Binder design against a Lactobacillaceae HicB family antitoxin

The binder covers a surface of the target where a helix lies beside several strands and their adjoining loops. The surface offers nonpolar side chains, polar side chains and exposed backbone groups. The target is a HicB family antitoxin from a type II toxin-antitoxin system of Lactobacillaceae, and the binder is a 65-residue minibinder with an N-terminal loop and two helices.

Target sequence: MSESKFTSYPAVFSQVGHPITVVFPDIPELTVSGENYAEAIVNATTSLKRYLEKNRNSNPSSKPSALKNVRDSFPKNLVQLVAVELNN

Starting binder sequence: NSDDLLLPDSEMVELYRLLRRYKRKRRRTSSPRGIRYLSFLIAQVESVIAQAREAREEAAAEAAQ

Computed backbone of the complex, before any changes:
Amino acid sequence: MSESKFTSYPAVFSQVGHPITVVFPDIPELTVSGENYAEAIVNATTSLKRYLEKNRNSNPSSKPSALKNVRDSFPKNLVQLVAVELNN
Amino acid sequence: NSDDLLLPDSEMVELYRLLRRYKRKRRRTSSPRGIRYLSFLIAQVESVIAQAREAREEAAAEAAQ
Repeated sequence: MSESKFTSYPAVFSQVGHPITVVFPDIPELTVSGENYAEAIVNATTSLKRYLEKNRNSNPSSKPSALKNVRDSFPKNLVQLVAVELNN
Repeated sequence: NSDDLLLPDSEMVELYRLLRRYKRKRRRTSSPRGIRYLSFLIAQVESVIAQAREAREEAAAEAAQ
């Protein structure tokens, strides 16, 4: 996969309670939810795009963590990259 | 002590529906950039499904012991 066209961040999915909660370790202020994992994936994609577009003039507080490192930190959760297309 | 990777069948159904929806969108997309982006999305959903299937296989193998 080419990262030059897309920006991606790892996201941690949790079903403690309901709905499914999505957090981005590198963007602690961004919390997303969905009624199921499929909806949570869609909502995470939409919300991350909106967040990054709103903050396009400032870098995120940190560069994206490696997926492997986040999975090692959350071995009992679904952890997956959320990829978005940005202008500039 | 619950394992969030052990998804019920209803969750798997919805993930496969999302996968089909993205694949359908990709077939309708003519721009190379759009096709590449939808291919990324498809890969992400496939990875989630693979993680969930692996967890089921591990649980089944453990139960057989």

All structures and effects on binding are computed, not measured. In the starting design, the binder's loop lies against target Q15, Y37 and K76 to L78. Its first helix meets target N36 to V42, and its second runs along target F6 and L78 to E85. Below, residues belong to the binder unless assigned to the target. Each mutant is made from the best design so far and compared with it, and edits are carried forward only where stated.

1. The E14→N/Y37→I/F40→M mutant shows better predicted binding. N14 only grazes target N36, against which the glutamate packed. I37 keeps target E85 but gives up the tyrosine's packing on target F6 and V84 and its hydrogen bond to the target A83 backbone. M40 reaches target A83 as well as F6, while Q44 moves from target Q80 and L81 to bond with the A83 backbone. Slimmer side chains may let the second helix settle against this strand. All three edits are carried forward.

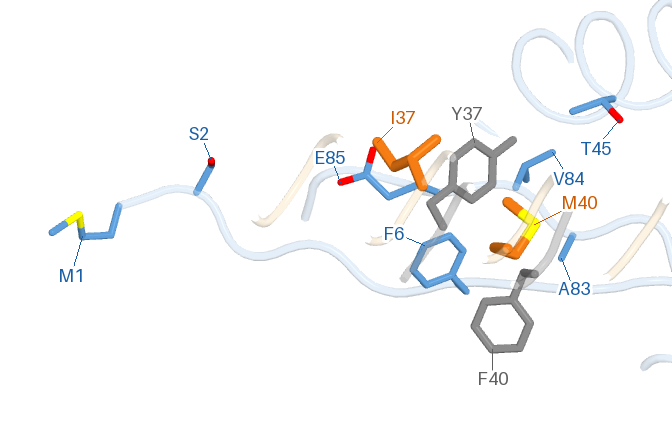
Y37→I/F40→M near target F6, A83 and E85, with old side chains gray, new ones orange and target residues blue. These views use one predicted model apiece and draw its polar contacts as dashes; a bond that most other predictions lack is treated as absent in the text.

2. With D3→N/L41→K/E57→R, the binder's predicted hold on the target tightens. N3 brushes target K76 as the aspartate did, K41 loses the leucine's slight contact with target T45, and position 57 stays off the interface. Elsewhere, S47 bonds to target Q80 through its side chain instead of its backbone, while L7 leaves target L78 and Q51 leaves target R71. All three edits make the binder more positive, but the contacts do not explain the gain. The edits are carried forward.

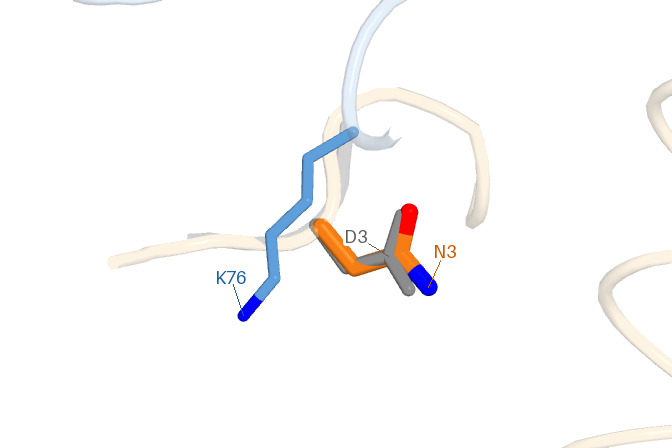
D3→N beside target K76.

3. The D4→S/L5→N/S47→V mutant is predicted to be a far weaker binder than the best design so far. It has no reliable pose. Before the edits, D4 hydrogen-bonds to target Q15, Y37, K76 and N77, L5 rests on target K76 to L78, and S47 bonds to target Q80. Serine has less reach than aspartate, asparagine is more polar than leucine, and valine lacks a hydroxyl, so any of the edits could contribute.

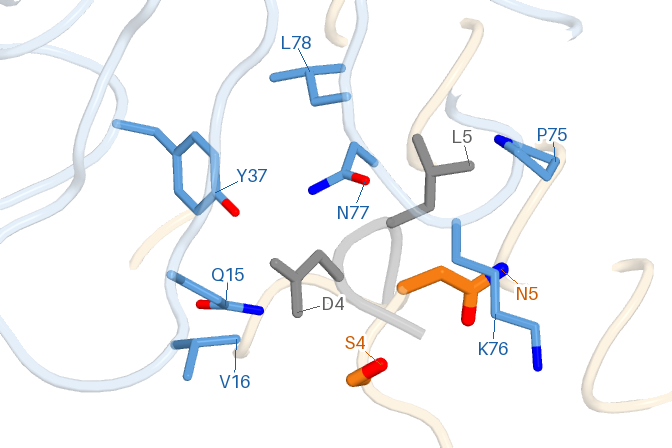
D4→S/L5→N laid onto the earlier pose, near target Q15, Y37 and K76 to L78.

4. The L18→Y/R33→L/S47→Y mutant shows much poorer predicted binding. It cannot be placed on the target with confidence. Leucine cannot reproduce the salt bridge from R33 to target E85 or the hydrogen bond to target N87. The tyrosines may also be awkward where L18 met target A38 and V42 and where the small S47 met target Q80.

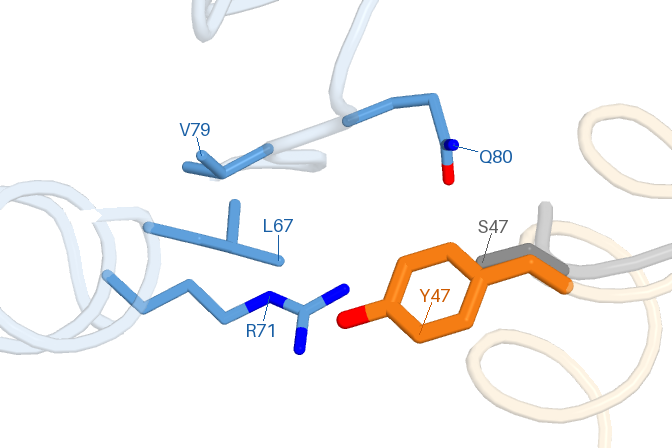
S47→Y laid onto the earlier pose, near target R71, V79 and Q80.

5. With L6→Y/R36→P/V48→A, the modelled hold loosens. A48 still touches target L78 and Q80 but no longer reaches target I41, probably leaving a nonpolar patch underfilled. Y6 loses a faint contact with target Q15. P36 packs against target F6, but proline may distort the helix, and nearby R33 stops packing against target E85.

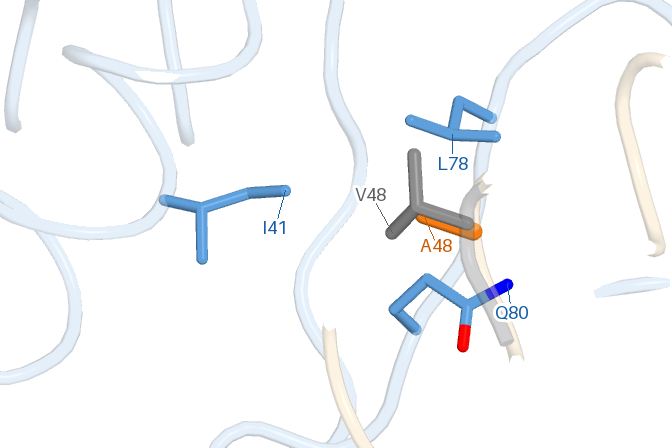
V48→A among target I41, L78 and Q80.

6. The E11→V/N14→T/I37→V mutant is expected to be a much weaker binder than the best design so far. No dependable pose emerges. Valine cannot make the side-chain hydrogen bond from E11 to the target Y37 backbone, and it offers target F6 and E85 less surface than I37. The new β-branched residues at 11 and 14 may also destabilize the first helix.

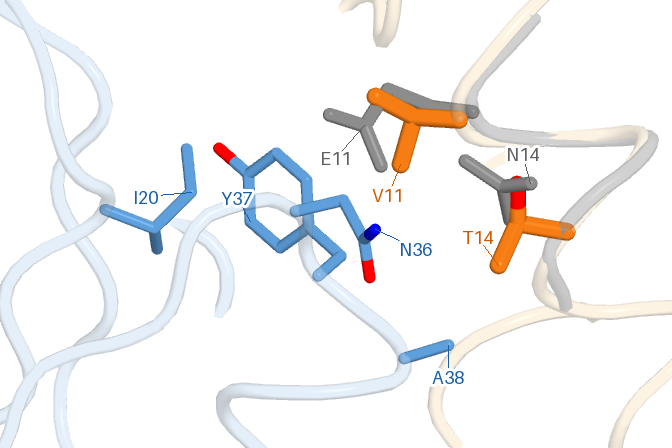
E11→V/N14→T laid onto the earlier pose, near target N36, Y37 and A38.

7. The D4→G/L5→I/E11→P mutant shows far poorer computed binding. Its position on the target is uncertain. The edits remove the carboxylates that bonded to the backbone of target Q15 and Y37, and they reshape the side chain that lay on target K76 to L78. Glycine may additionally slacken the loop, and proline may alter the start of the first helix.

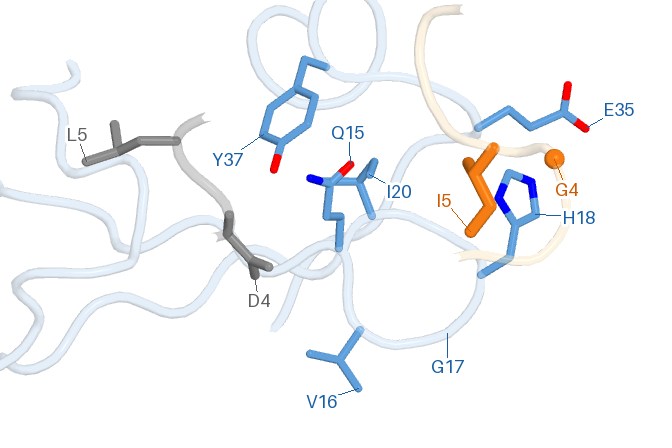
D4→G/L5→I laid onto the earlier pose, near target Q15, V16 and Y37.

8. With E11→L/Q44→Y/S47→Y, the predicted hold loosens greatly. The binder adopts a different pose, in which L11 touches target Y37 and A38 without the glutamate's hydrogen bond. Y44 leaves target A83 for target T46 and K49, and Y47 leaves target Q80 for target T45 and the A83 backbone. The larger rings may not fit the original arrangement, and the new contacts apparently do not compensate.

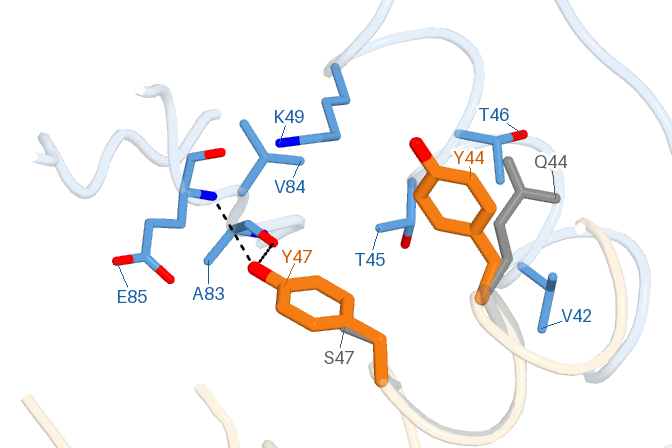
Q44→Y/S47→Y near target T45, T46, K49 and A83, with the old binder laid onto the new pose.

9. The N1→Y/Q44→M/S47→Y mutant is predicted to bind far more weakly than the best design so far. M44 trades the bond to the target A83 backbone for packing on target I41, Q80 and V82. Y47 lies against target R71, L78 and Q80 without the serine's hydrogen bond, and Y1 makes no lasting contact. The pose shifts, and D4 loses its bonds to target Q15, Y37 and K76. Extra packing seems a poor substitute for these polar contacts.

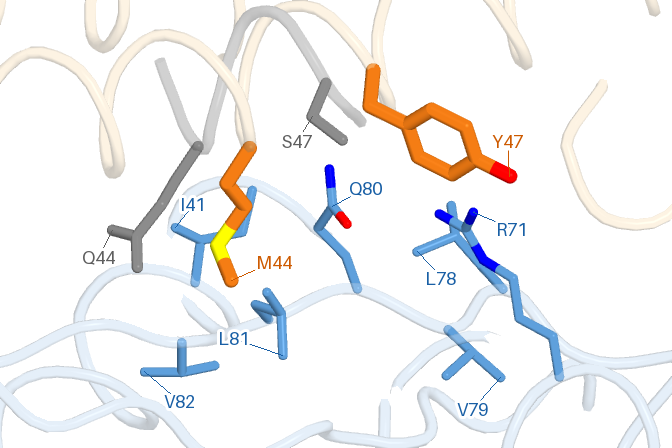
Q44→M/S47→Y near target I41, R71, L78, Q80 and V82.

10. The N3→E/D4→L/R33→I mutant shows much poorer modelled binding. L4 touches target N77 but keeps none of the aspartate's hydrogen bonds, and L5 slips off that same target residue. E3 loses a marginal contact with target K76. I33 gives up the salt bridge to target E85 and the bond to target N87. Losing polar contacts at both ends of the interface plausibly accounts for the drop.

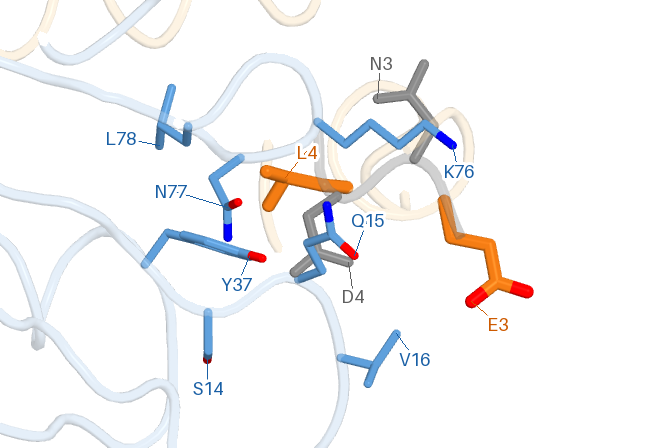
N3→E/D4→L near target Q15, Y37, K76 and N77.

11. With L15→V/V48→H/Q51→M, the computed hold loosens sharply. The complex has no trustworthy pose. Valine shortens the side chain that covered target Y37 and A38, and histidine brings a bulky polar ring to the site formed by target I41, L78 and Q80. Methionine lacks the amide with which Q51 bonded to target Q80 and the V79 backbone. Each change could weaken the interface.

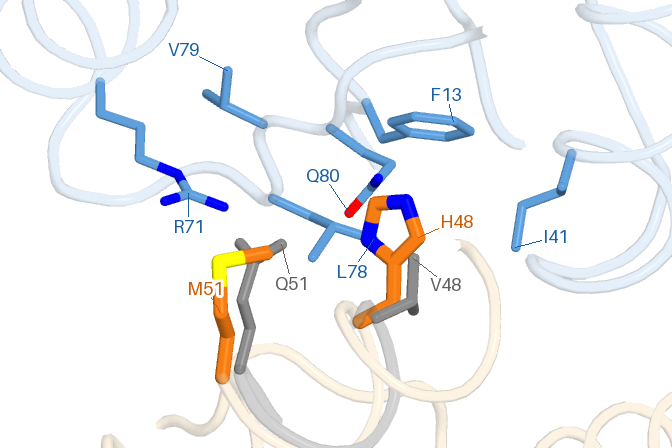
V48→H/Q51→M laid onto the earlier pose, near target I41, L78, V79 and Q80.

12. The N14→E/R33→I/I37→Y mutant is about the same as the best design so far in predicted binding. I33 exchanges the arginine's bonds to target E85 and N87 for packing on target F6. The restored Y37 adds target V84 to its contacts, and the restored E14 rests on target N36. Added packing may offset the lost salt bridge, which appears dispensable in this setting. The edits are not carried forward.

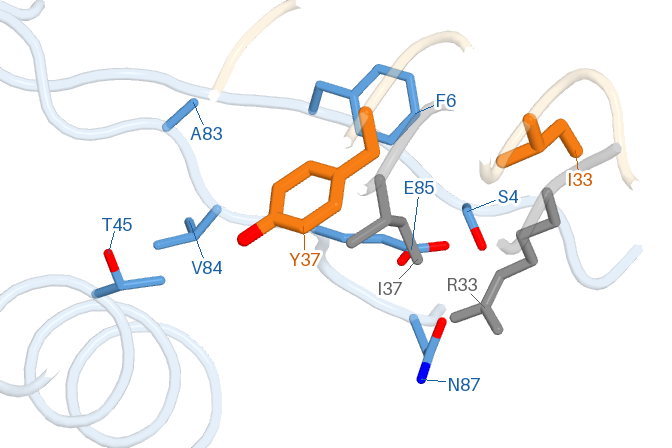
R33→I/I37→Y near target F6, V84, E85 and N87.

13. The S2→A/N14→I/L15→F mutant shows far poorer predicted binding. A2 and I14 remain at the margin of the interface. F15 keeps target Y37 and A38 and adds target I41, but L18 loses target A38 and V42, and R33 loses its bond to target N87. The larger ring may prop the first helix away from the target.

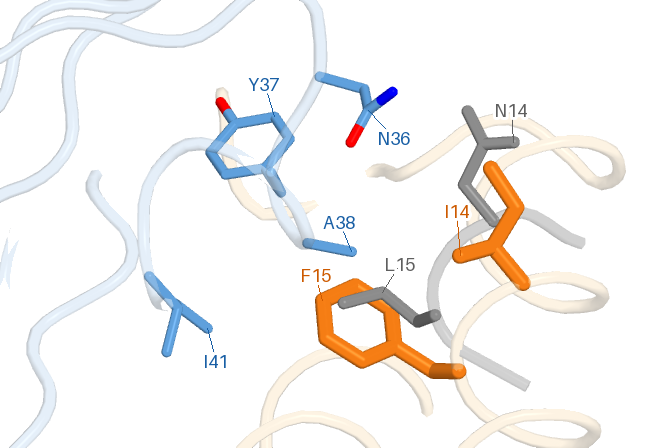
N14→I/L15→F near target N36, Y37, A38 and I41.

14. With D4→A/L6→I/L18→Y, the modelled hold loosens greatly. A4 retains only packing against target Q15, and I6 has no stable contact. Y18 keeps target A38 and V42 and gains a hydrogen bond to target E39, so a tyrosine can fit here. However, L15 leaves target Y37 and R33 loses its salt bridge to target E85. These losses and the missing D4 bonds probably outweigh the gain.

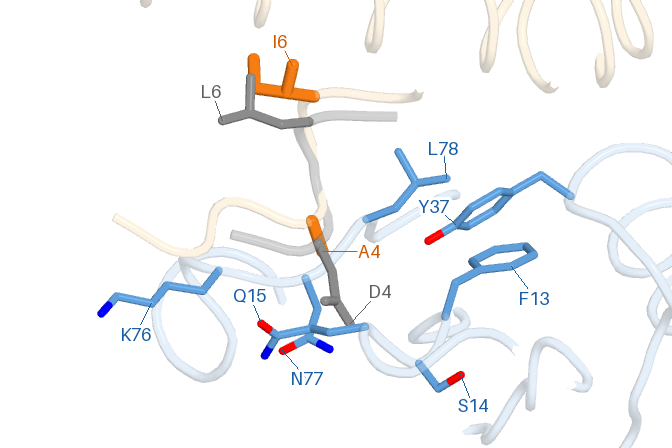
D4→A/L6→I near target Q15, Y37, K76 and N77.

15. The N3→D/D4→G/E11→D mutant is predicted to be a weaker binder than the best design so far. D3 drifts from target K76, and G4 keeps only the backbone-to-backbone bond with that residue. The shorter D11 still bonds to the target Y37 backbone but no longer packs against target N36, and L15 loses target Y37. The surviving hydrogen bonds may limit the decline.

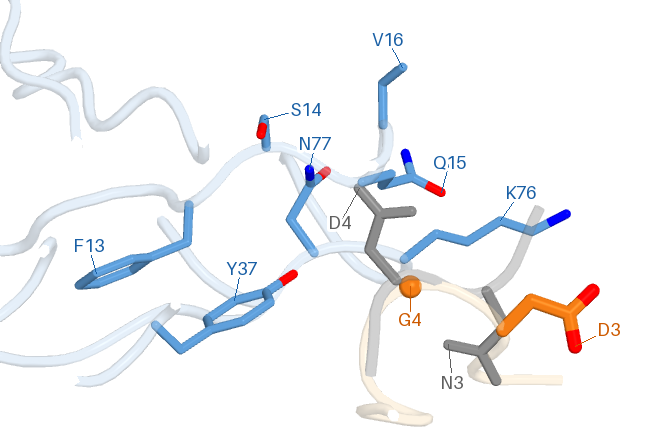
N3→D/D4→G near target Q15, Y37, K76 and N77.

16. The N3→L/N14→F/R36→Y mutant shows much poorer computed binding. All three positions previously only skimmed the target. F14 now packs against target N36 and Y36 against target F6, while L3 stays peripheral. The unedited D4, however, loses its hydrogen bonds to target Q15, K76 and N77. The cost may therefore be indirect, arising from a displaced loop, though which edit disturbs it is unclear.

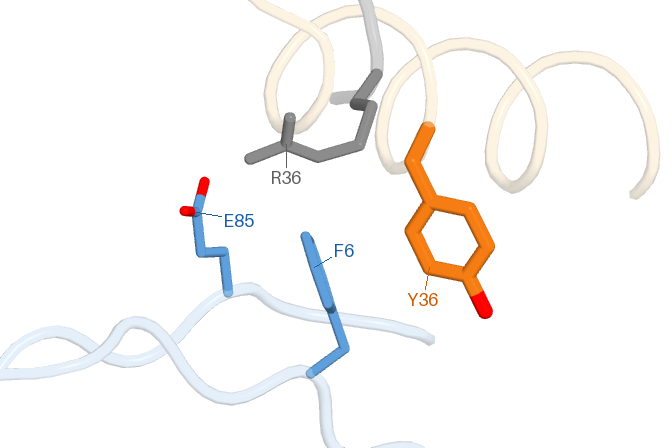
R36→Y beside target F6 and E85.

17. With L5→M/I37→K/Q44→Y, the hold is predicted to loosen sharply. No convincing pose is found. Tyrosine removes the amide that bonded to the target A83 backbone, lysine puts a charge where I37 packed against target F6 and E85, and methionine is more flexible than the leucine that lay on target K76 to L78. Their separate effects cannot be resolved.

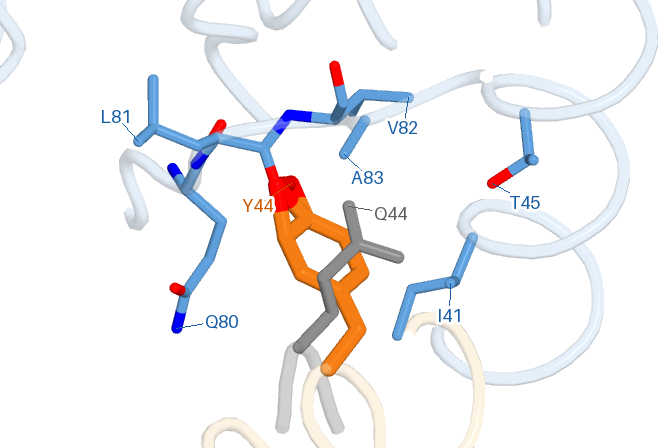
Q44→Y near target I41, T45 and Q80 to A83.

18. The P8→Y/E11→K/L15→F mutant is expected to bind far more weakly than the best design so far. Its placement is unreliable. Lysine cannot accept a hydrogen bond from the target Y37 backbone as E11 did, and phenylalanine adds bulk beside target Y37 and A38. P8 made little contact with target Q15, but its rigidity may have helped shape the loop.

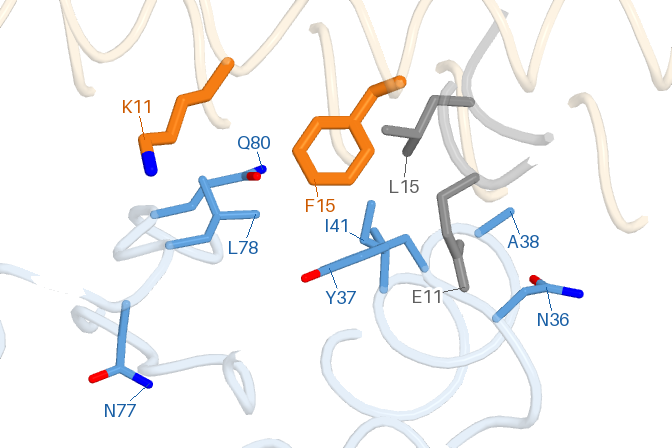
E11→K/L15→F near target N36, Y37, A38 and I41.

19. The D4→L/E11→D/I37→L mutant shows far poorer predicted binding. L4 has no persistent contact with the target, and L5 loses target N77. D11 keeps the bond to the target Y37 backbone but not the packing on target N36. L37 keeps target F6 and exchanges target E85 for V84, while R33 loses its salt bridge. Release of the loop is a likely contributor.

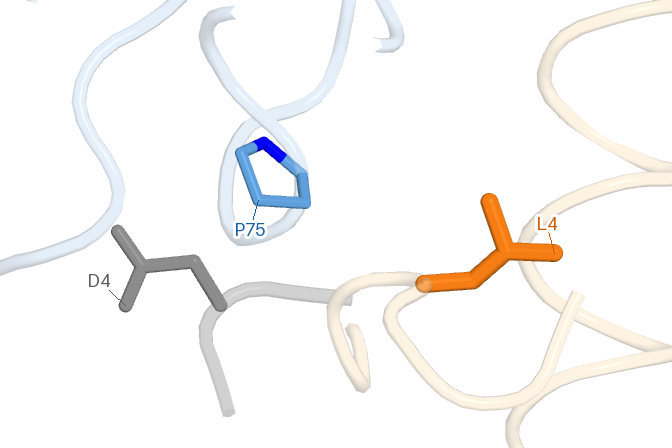
D4→L near target P75, with the old binder laid onto the new pose.

The best design overall is mutant 2, which carries D3→N/E14→N/Y37→I/F40→M/L41→K/E57→R relative to the start. It is predicted to bind far better than the starting design, and its interface is modelled with confidence.

Final binder sequence: NSNDLLLPDSEMVNLYRLLRRYKRKRRRTSSPRGIRILSMKIAQVESVIAQAREARREAAAEAAQ

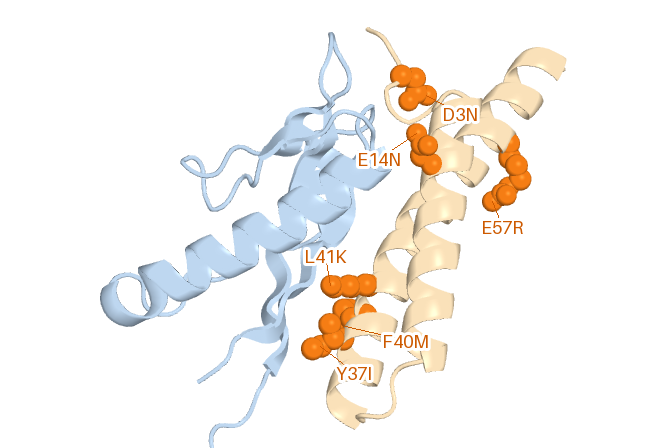
The final complex, with the target pale blue, the binder pale orange and side chains that differ from the start as orange spheres.

Because every mutant combines edits, the preferences of single positions are inferences. In the loop, the predictions favor aspartate at 4, bonded to target Q15, Y37, K76 and N77, and leucine at 5 against target K76 to L78. Every mutant that replaces either fares worse. In the first helix, they favor glutamate at 11, which reaches both target N36 and the Y37 backbone, and leucines at 15 and 18 over target Y37, A38 and V42.

In the second helix, the predictions favor nonpolar packing on target F6, supplied by I37 and M40, and a compact valine at 48 against target I41 and L78. Around that valine they favor hydrogen-bonding side chains: glutamines at 44 and 51 for the backbone of target A83 and V79, and a small serine at 47 for target Q80. R33 pairs with target E85, although a mutant with isoleucine there, alongside E14 and Y37, does about as well. The predictions disfavor removing the carboxylates at 4 and 11, placing aromatic rings at 15, 18, 44, 47 or 48, and gaining nonpolar contact at the expense of the loop's hydrogen bonds.